Engineer: What is the target?

Analyst: A thiamine phosphate synthase/TenI domain-containing protein from Sphingomonadaceae, possibly just one domain of it.

Engineer: The target sequence is MANLNRNIDPRRHAWLMTDPRIDDALFATLRALPPGAGVVFRHYDLSRGERHRLFLRVRRLAQARGLRISAGGGLPGAPAHGGPRAATYPVHDRRQAVAARRAGATWLFVSPVHATRSHPGTTPLGIRRAVALAQGGGGRRVALGGMTAARWLRLRYYGFDGWAAIDGLTAR

The starting binder, a 72-residue minibinder, is MKSEEELFKAFKKYVKEYAKNYKEMKKEDGEFTAEEILKIMESRLKENPDNRDFYKLLLKYKKEVLEELKKK

This is the structural model for those sequences.
Amino acid sequence: MANLNRNIDPRRHAWLMTDPRIDDALFATLRALPPGAGVVFRHYDLSRGERHRLFLRVRRLAQARGLRISAGGGLPGAPAHGGPRAATYPVHDRRQAVAARRAGATWLFVSPVHATRSHPGTTPLGIRRAVALAQGGGGRRVALGGMTAARWLRLRYYGFDGWAAIDGLTAR
Amino acid sequence: MKSEEELFKAFKKYVKEYAKNYKEMKKEDGEFTAEEILKIMESRLKENPDNRDFYKLLLKYKKEVLEELKKK
């Protein structure tokens, strides 16, 4: 049994959820992530060609730095985020947790765990429901929504192998 | 294999760390009773065969673990 309070770098268990608002900081943020961290490429409001070109740049940097990568929207050359055979899978309830395991997803992104300033009108799952969705075998579980390194260091005891953030990982 | 004494010392440390983490979570949310946390601990240990010794100790010392969770 490893001592969960020692020699753990929370950034090696973090996933960046890309967002247009990090625009100029995107590549600085990716360069600051250590090997073993991940990125979910989103940027859905770009044109198809612009999105693909940006993805290729992000993928090149992720590969050079040993970062995991997945993409929403079915981009060529990326493991998918969501859908059949997805590598990473969004989970907001028990039905989606079952679907993610049926898809064979390696990473289940349980969200939203906490209230966030980004979506103040959205009701979070709360810790109880998030932990319940994280229980059971299969895949690794990532906590998303109002997450910090400190919150993940606590939640890792209850079935969370990682954490994800939009704003909380942006280099400034 | 480590001695029973060494195993029990490691188990007590694990319980104290778990209880410390529970108390920090309780300050933020308060969603779980100590009894519910004990069930989560049991499920976590059961799910990985490498945790069998701790799982057996948890079953044996449930009352003491619960007391540690309720401290403060």
């Amino acid at each position: 049994m490893a001592n969960l309070n020692r020699n753990i770098d929370p950034r090696r268990h973090a996933w960046l959820m890309t967002d247009p608002r990090i625009d100029d900081a995107l590549f600085a943020t990716l360069r600051a992530l250590p090997p073993g961290a991940g990125v979910v490429f989103r940027h859905y409001d770009l044109s198809r060609g612009e999105r693909h070109r940006l993805f290729l740049r992000v993928r090149r940097l992720a590969q050079a730095r040993g970062l995991r990568i997945s993409a929403g929207g079915g981009l060529p050359g990326a493991p998918a985020h969501g859908g059949p055979r997805a590598a990473t899978y969004p989970v907001h309830d028990r039905r989606q947790a079952v679907a993610a395991r049926r898809a064979g997803a390696t990473w289940l992104f349980v969200s939203p765990v906490h209230a966030t300033r980004s979506h103040p009108g959205t009701t979070p799952l709360g810790i109880r429901r998030a932990v319940a969705l994280a229980q059971g075998g299969g895949g690794r579980r990532v906590a998303l929504g109002g997450m910090t390194a400190a919150r993940w260091l606590r939640l890792r005891y209850y079935g969370f192998d990682g954490w994800a953030a939009i704003d909380g990982l942006t280099a400034r | 294999m480590k001695s029973e004494e060494e195993l029990f010392k490691a188990f007590k440390k694990y319980v104290k760390e778990y209880a410390k983490n529970y108390k920090e979570m309780k300050k933020e949310d308060g969603e779980f009773t100590a009894e519910e946390i004990l069930k989560i601990m049991e499920s976590r240990l059961k799910e990985n065969p490498d945790n069998r010794d701790f799982y057996k100790l948890l079953l044996k010392y449930k009352k003491e673990v619960l007391e540690e969770l309720k401290k403060k």

Where does it sit?

Analyst: Its first two helices and their connecting loop cover a site including target Ile127, Arg128, Arg154, Tyr157 and Tyr158. All structures and binding outcomes here are computed predictions, not measurements.

Engineer: The first design puts asparagine in place of binder Asp29 and lysine in place of Arg44. Asp29 rests on target Ile127 and hydrogen-bonds to its backbone; Arg44 meets target Gly159, near the like-charged Arg141. Does the pair reduce binding?

Analyst: No, predicted binding holds. Asn29 only grazes Ile127, while Lys44 hydrogen-bonds to target Arg156's backbone, so losses and gains may cancel. The starting binder remains the current lead.

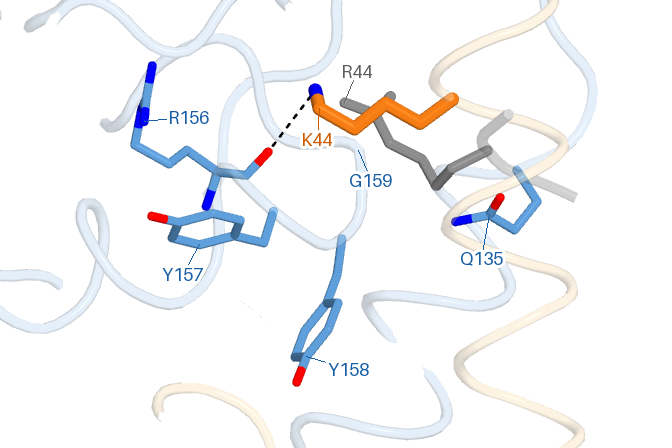
Lysine (orange) in place of Arg44 (gray), with target Gln135 and Arg156 through Gly159 (blue). In every panel, a dashed line is a polar contact in that particular model; a bond that most other predictions lack is treated as absent in the text.

Engineer: Binder Glu28 forms salt bridges with target Arg151 and Arg154. What verdict would you give aspartate in its place?

Analyst: Neutral; predicted binding is flat. The shorter acid reaches only Arg154, suggesting the Arg151 bridge is dispensable.

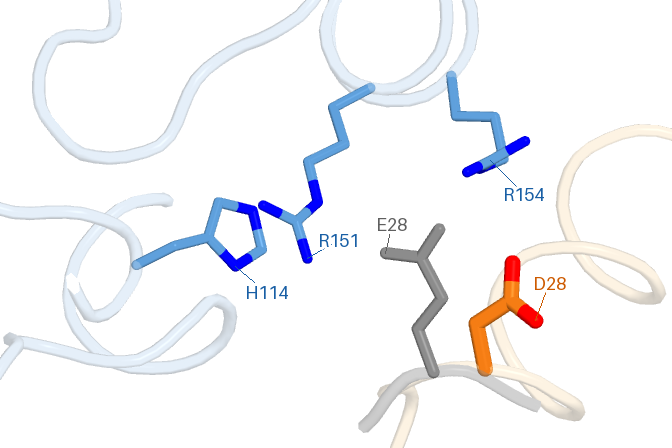
Aspartate in place of Glu28, with target His114, Arg151 and Arg154.

Engineer: Binder loop residue Asp50 has no stable target contact. How does serine in its place fare against the current lead?

Analyst: About equally, in the model. Ser50 just brushes target Met1 and Ala2, probably too lightly to matter.

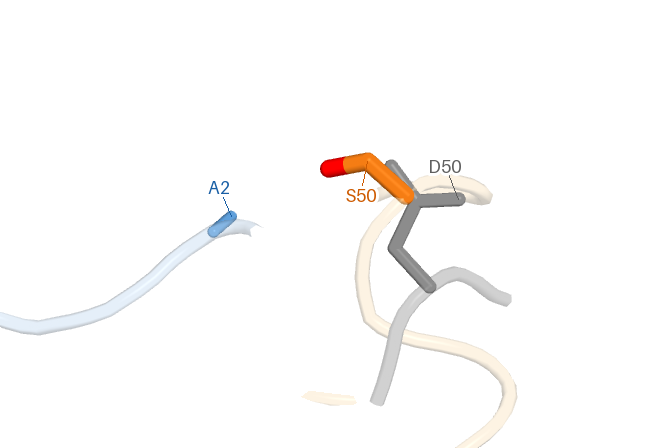
Serine in place of Asp50, with target Ala2.

Engineer: Glu17, in the binder's first helix, skims target Leu4, Asn5 and Tyr157. Does tryptophan in its place reduce binding?

Analyst: Yes, it reduces predicted binding, and the binder has no reliable placement. The bulky ring may not fit at this edge.

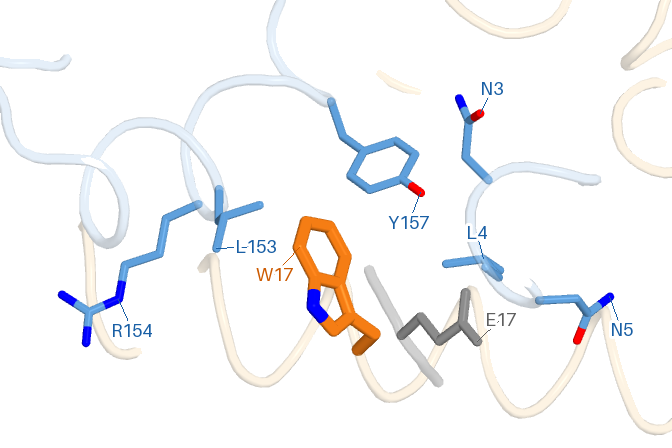
Tryptophan in place of Glu17, with target residues including Leu4, Asn5 and Tyr157.

Engineer: What is your verdict on glutamate in place of binder Arg44, which lies against target Gly159 and near Arg141?

Analyst: Strongly unfavourable; predicted binding falls sharply, leaving no trustworthy pose. An acid looks attractive beside Arg141, yet the tolerated residues, arginine and lysine, are both positive. Nearby target backbone carbonyls, like the one lysine reaches, may favour a hydrogen-bond donor.

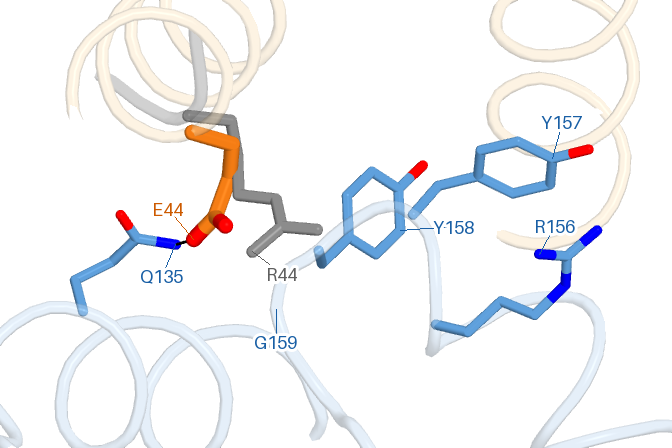
Glutamate in place of Arg44, with target Gln135 and Arg156 through Gly159.

Engineer: Take lysine in place of binder Glu28, which bridges to target Arg151 and Arg154, plus histidine in place of Asp29, which contacts Ile127. How does that design compare?

Analyst: It is predicted to fare about equally. Lys28 puts a positive charge near Arg154, while His29 and binder Met25 lean on Ile127. That packing may compensate, or the acids may simply contribute little.

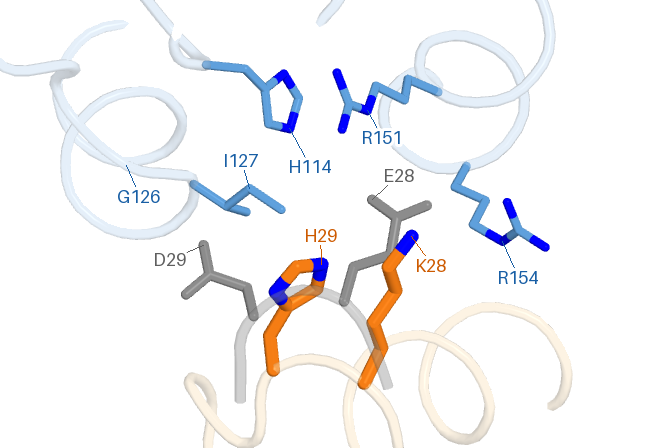
Lysine in place of Glu28 and histidine in place of Asp29, with target residues including Ile127, Arg151 and Arg154.

Engineer: Binder Glu31 lies against target Arg128 and hydrogen-bonds to it through its own backbone. Does proline in its place reduce binding?

Analyst: No, modelled binding holds. Proline keeps the backbone bond, which probably matters more than the side chain.

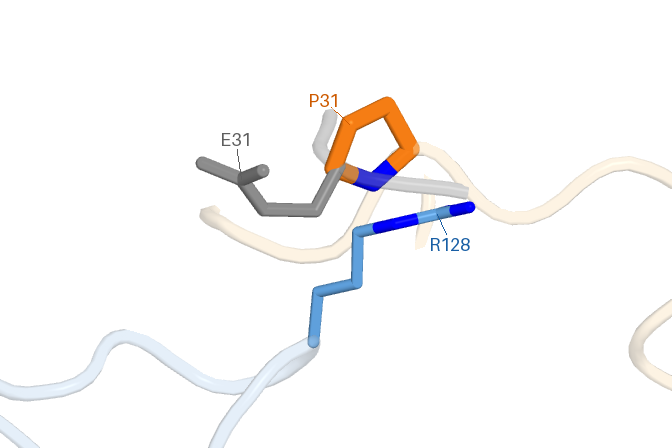
Proline in place of Glu31, with target Arg128.

Engineer: Phe32, in the same binder loop, nestles against target Ile127, Arg128 and Val131. Your verdict on tyrosine in its place?

Analyst: Unfavourable; predicted binding goes down, and the docking becomes uncertain. This largely nonpolar patch may offer the added hydroxyl neither room nor a partner.

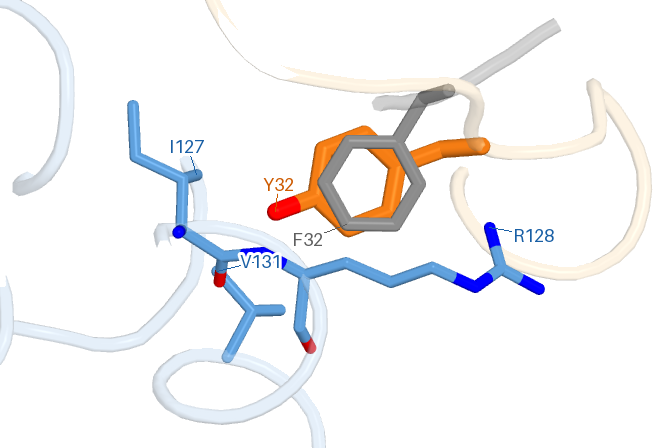
Tyrosine in place of Phe32, with target Ile127, Arg128 and Val131.

Engineer: Binder Tyr18 sits against target Tyr157 and Tyr158 and hydrogen-bonds to Tyr157's backbone. How does phenylalanine in its place fare?

Analyst: About as well as the current lead, by prediction. The hydrogen bond goes but both ring contacts stay, so aromatic packing seems to do the work.

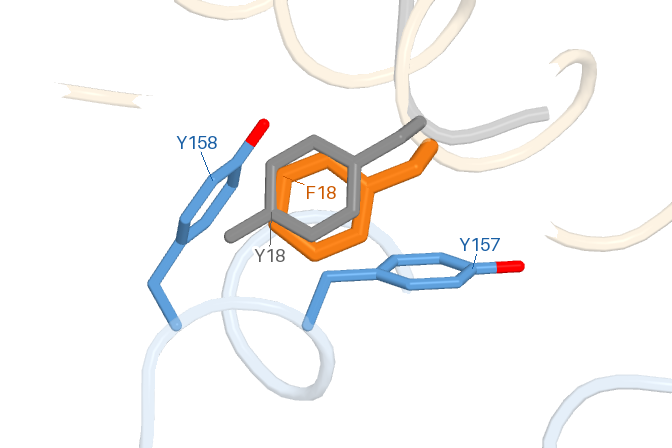
Phenylalanine in place of Tyr18, with target Tyr157 and Tyr158.

Engineer: Ile37, in the binder's second helix, presses on target Tyr158. Does valine in its place reduce binding?

Analyst: No, it increases predicted binding, and this design becomes the current lead. Val37 still meets Tyr158, and binder Met25 gains contact with target Ile127. The smaller side chain may let the helices settle better, though that Met25 contact also appears in neutral designs and cannot alone explain the gain.

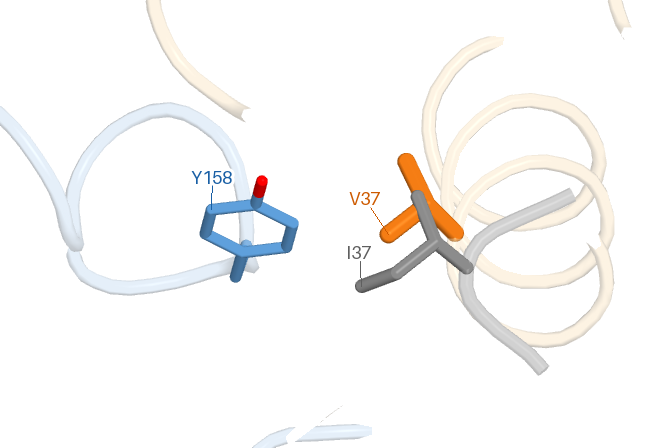
Valine in place of Ile37, with target Tyr158.

Engineer: In that lead, binder Asn21 lies against target Arg154 and Tyr157. What verdict does alanine in its place get?

Analyst: Unfavourable; computed binding drops. Ala21 keeps Tyr157 but loses Arg154, probably because it is too short. A new hydrogen bond from binder Tyr22's backbone to target Tyr158 does not rescue it.

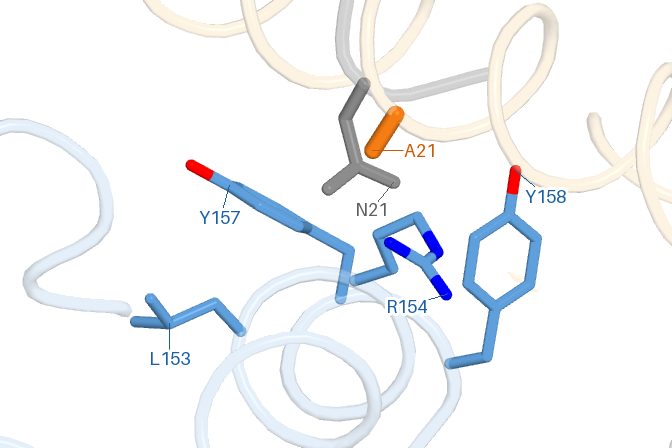
Alanine in place of Asn21, with target Leu153, Arg154, Tyr157 and Tyr158.

Engineer: Now glycine in place of binder Glu17, which grazes target Tyr157, and aspartate in place of Glu31, whose backbone bonds to target Arg128. How does this design fare?

Analyst: It fares better in the prediction, and both replacements join Val37 in the current lead. Gly17 still grazes Tyr157, and Asp31 rests against Arg128. Binder Glu28 and Arg44 gain packing on target Arg151 and Tyr158, respectively, while Arg44 and Glu47 lose their contacts with target Arg141. Less bulk at 17 might help, given the tryptophan result, but neither replacement can be credited alone.

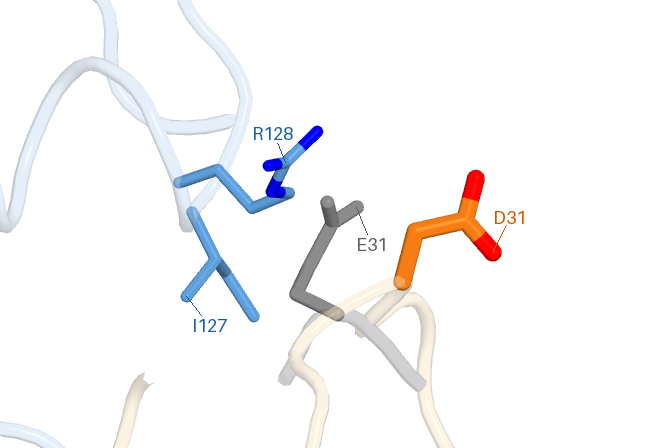
Aspartate in place of Glu31, with target Ile127 and Arg128.

Engineer: Binder Gly30, in the loop, has only a glancing contact with target Ile127. Does alanine in its place reduce binding?

Analyst: Yes, it greatly reduces predicted binding. Ala30 makes no lasting contact, and the binder shifts: its Asn21, Glu28 and Asn51 lose interactions with target Tyr158, Arg151 and Met1, respectively. Glycine allows backbone angles that strain other residues, and this turn probably needs them.

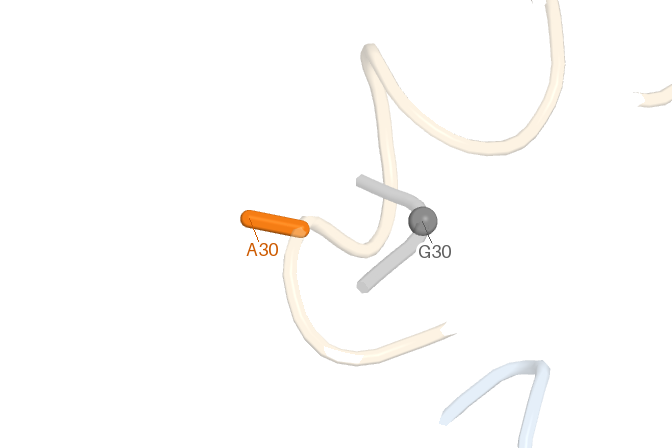
Alanine in place of Gly30, with no target residue close enough to draw.

Engineer: Binder Pro49 makes no consistent target contact. Your verdict on lysine in its place?

Analyst: Neutral; expected binding is flat. Lys49 also stays clear of the target, which likely explains the tolerance. Elsewhere, binder Glu28 loses its salt bridges and Asp29 takes over the one to target Arg154.

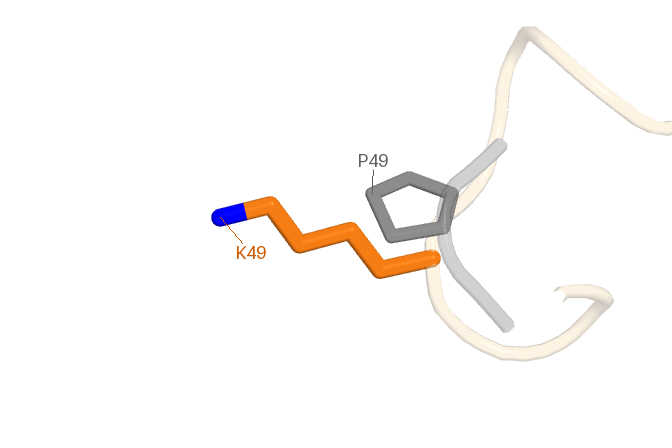
Lysine in place of Pro49, with no target residue close enough to draw.

Engineer: Binder Tyr22 only brushes target Tyr158. How does arginine in its place compare with the current lead?

Analyst: It is predicted to fare far better and becomes the current lead. Arg22 also just brushes Tyr158. Binder Tyr14 gains packing on target Leu4, Glu28 moves from Arg151 to rest on Arg154, and Asp29 bridges to Arg154, while Asn21 loses its bond to Tyr158. Similar changes around Arg154 accompany the neutral Lys49, so the contacts do not explain so large a gain.

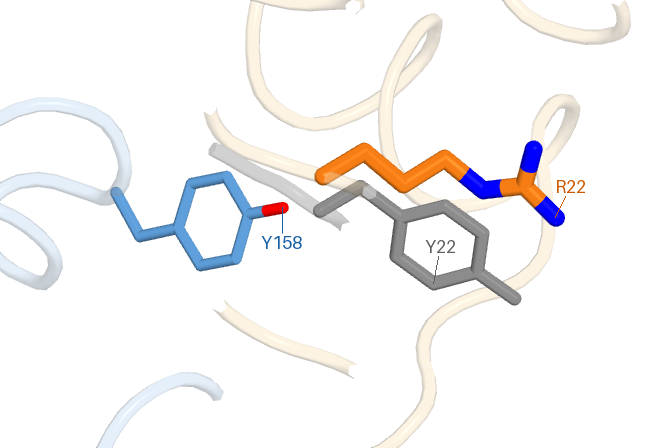
Arginine in place of Tyr22, with target Tyr158.

Engineer: Which design is best overall?

Analyst: That one, carrying Gly17, Arg22, Asp31 and Val37. Its interface is confidently modelled, and it is predicted to bind far better than the starting binder. Its sequence is MKSEEELFKAFKKYVKGYAKNRKEMKKEDGDFTAEEVLKIMESRLKENPDNRDFYKLLLKYKKEVLEELKKK

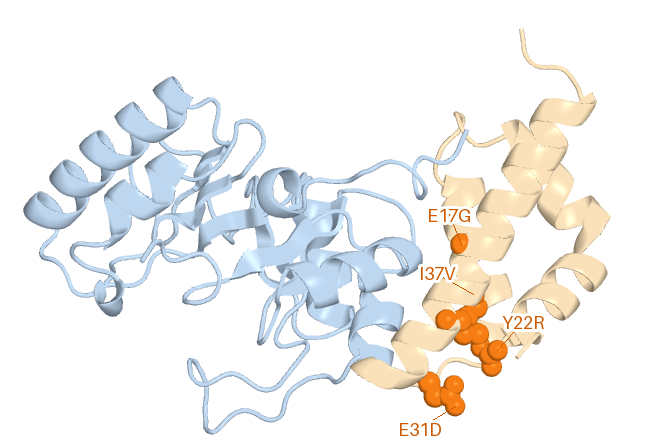
The final complex, with the target pale blue, the binder pale orange and the changed side chains as orange spheres.

Engineer: What does this target want from a binder?

Analyst: The predictions favour nonpolar packing around target Tyr157, Tyr158 and Ile127. On the binder, that means an aromatic ring at 18, methionine at 25, phenylalanine at 32, valine over isoleucine at 37, and isoleucine at 40. They also favour asparagine at 21 reaching target Arg154, arginine at 22, glycine at 30 and a positive side chain at 44, with Gly17 and Asp31 supported as a pair.

Binder Asp29, Glu36 and Glu47 form salt bridges with target Arg154, Arg128 and Arg141, respectively, but the acids at 28 and 29 appear replaceable, and positions 49 and 50 look tolerant. The predictions argue against tryptophan at 17, alanine at 21 or 30, tyrosine at 32 and glutamate at 44, however inviting an acid looks on this arginine-rich surface.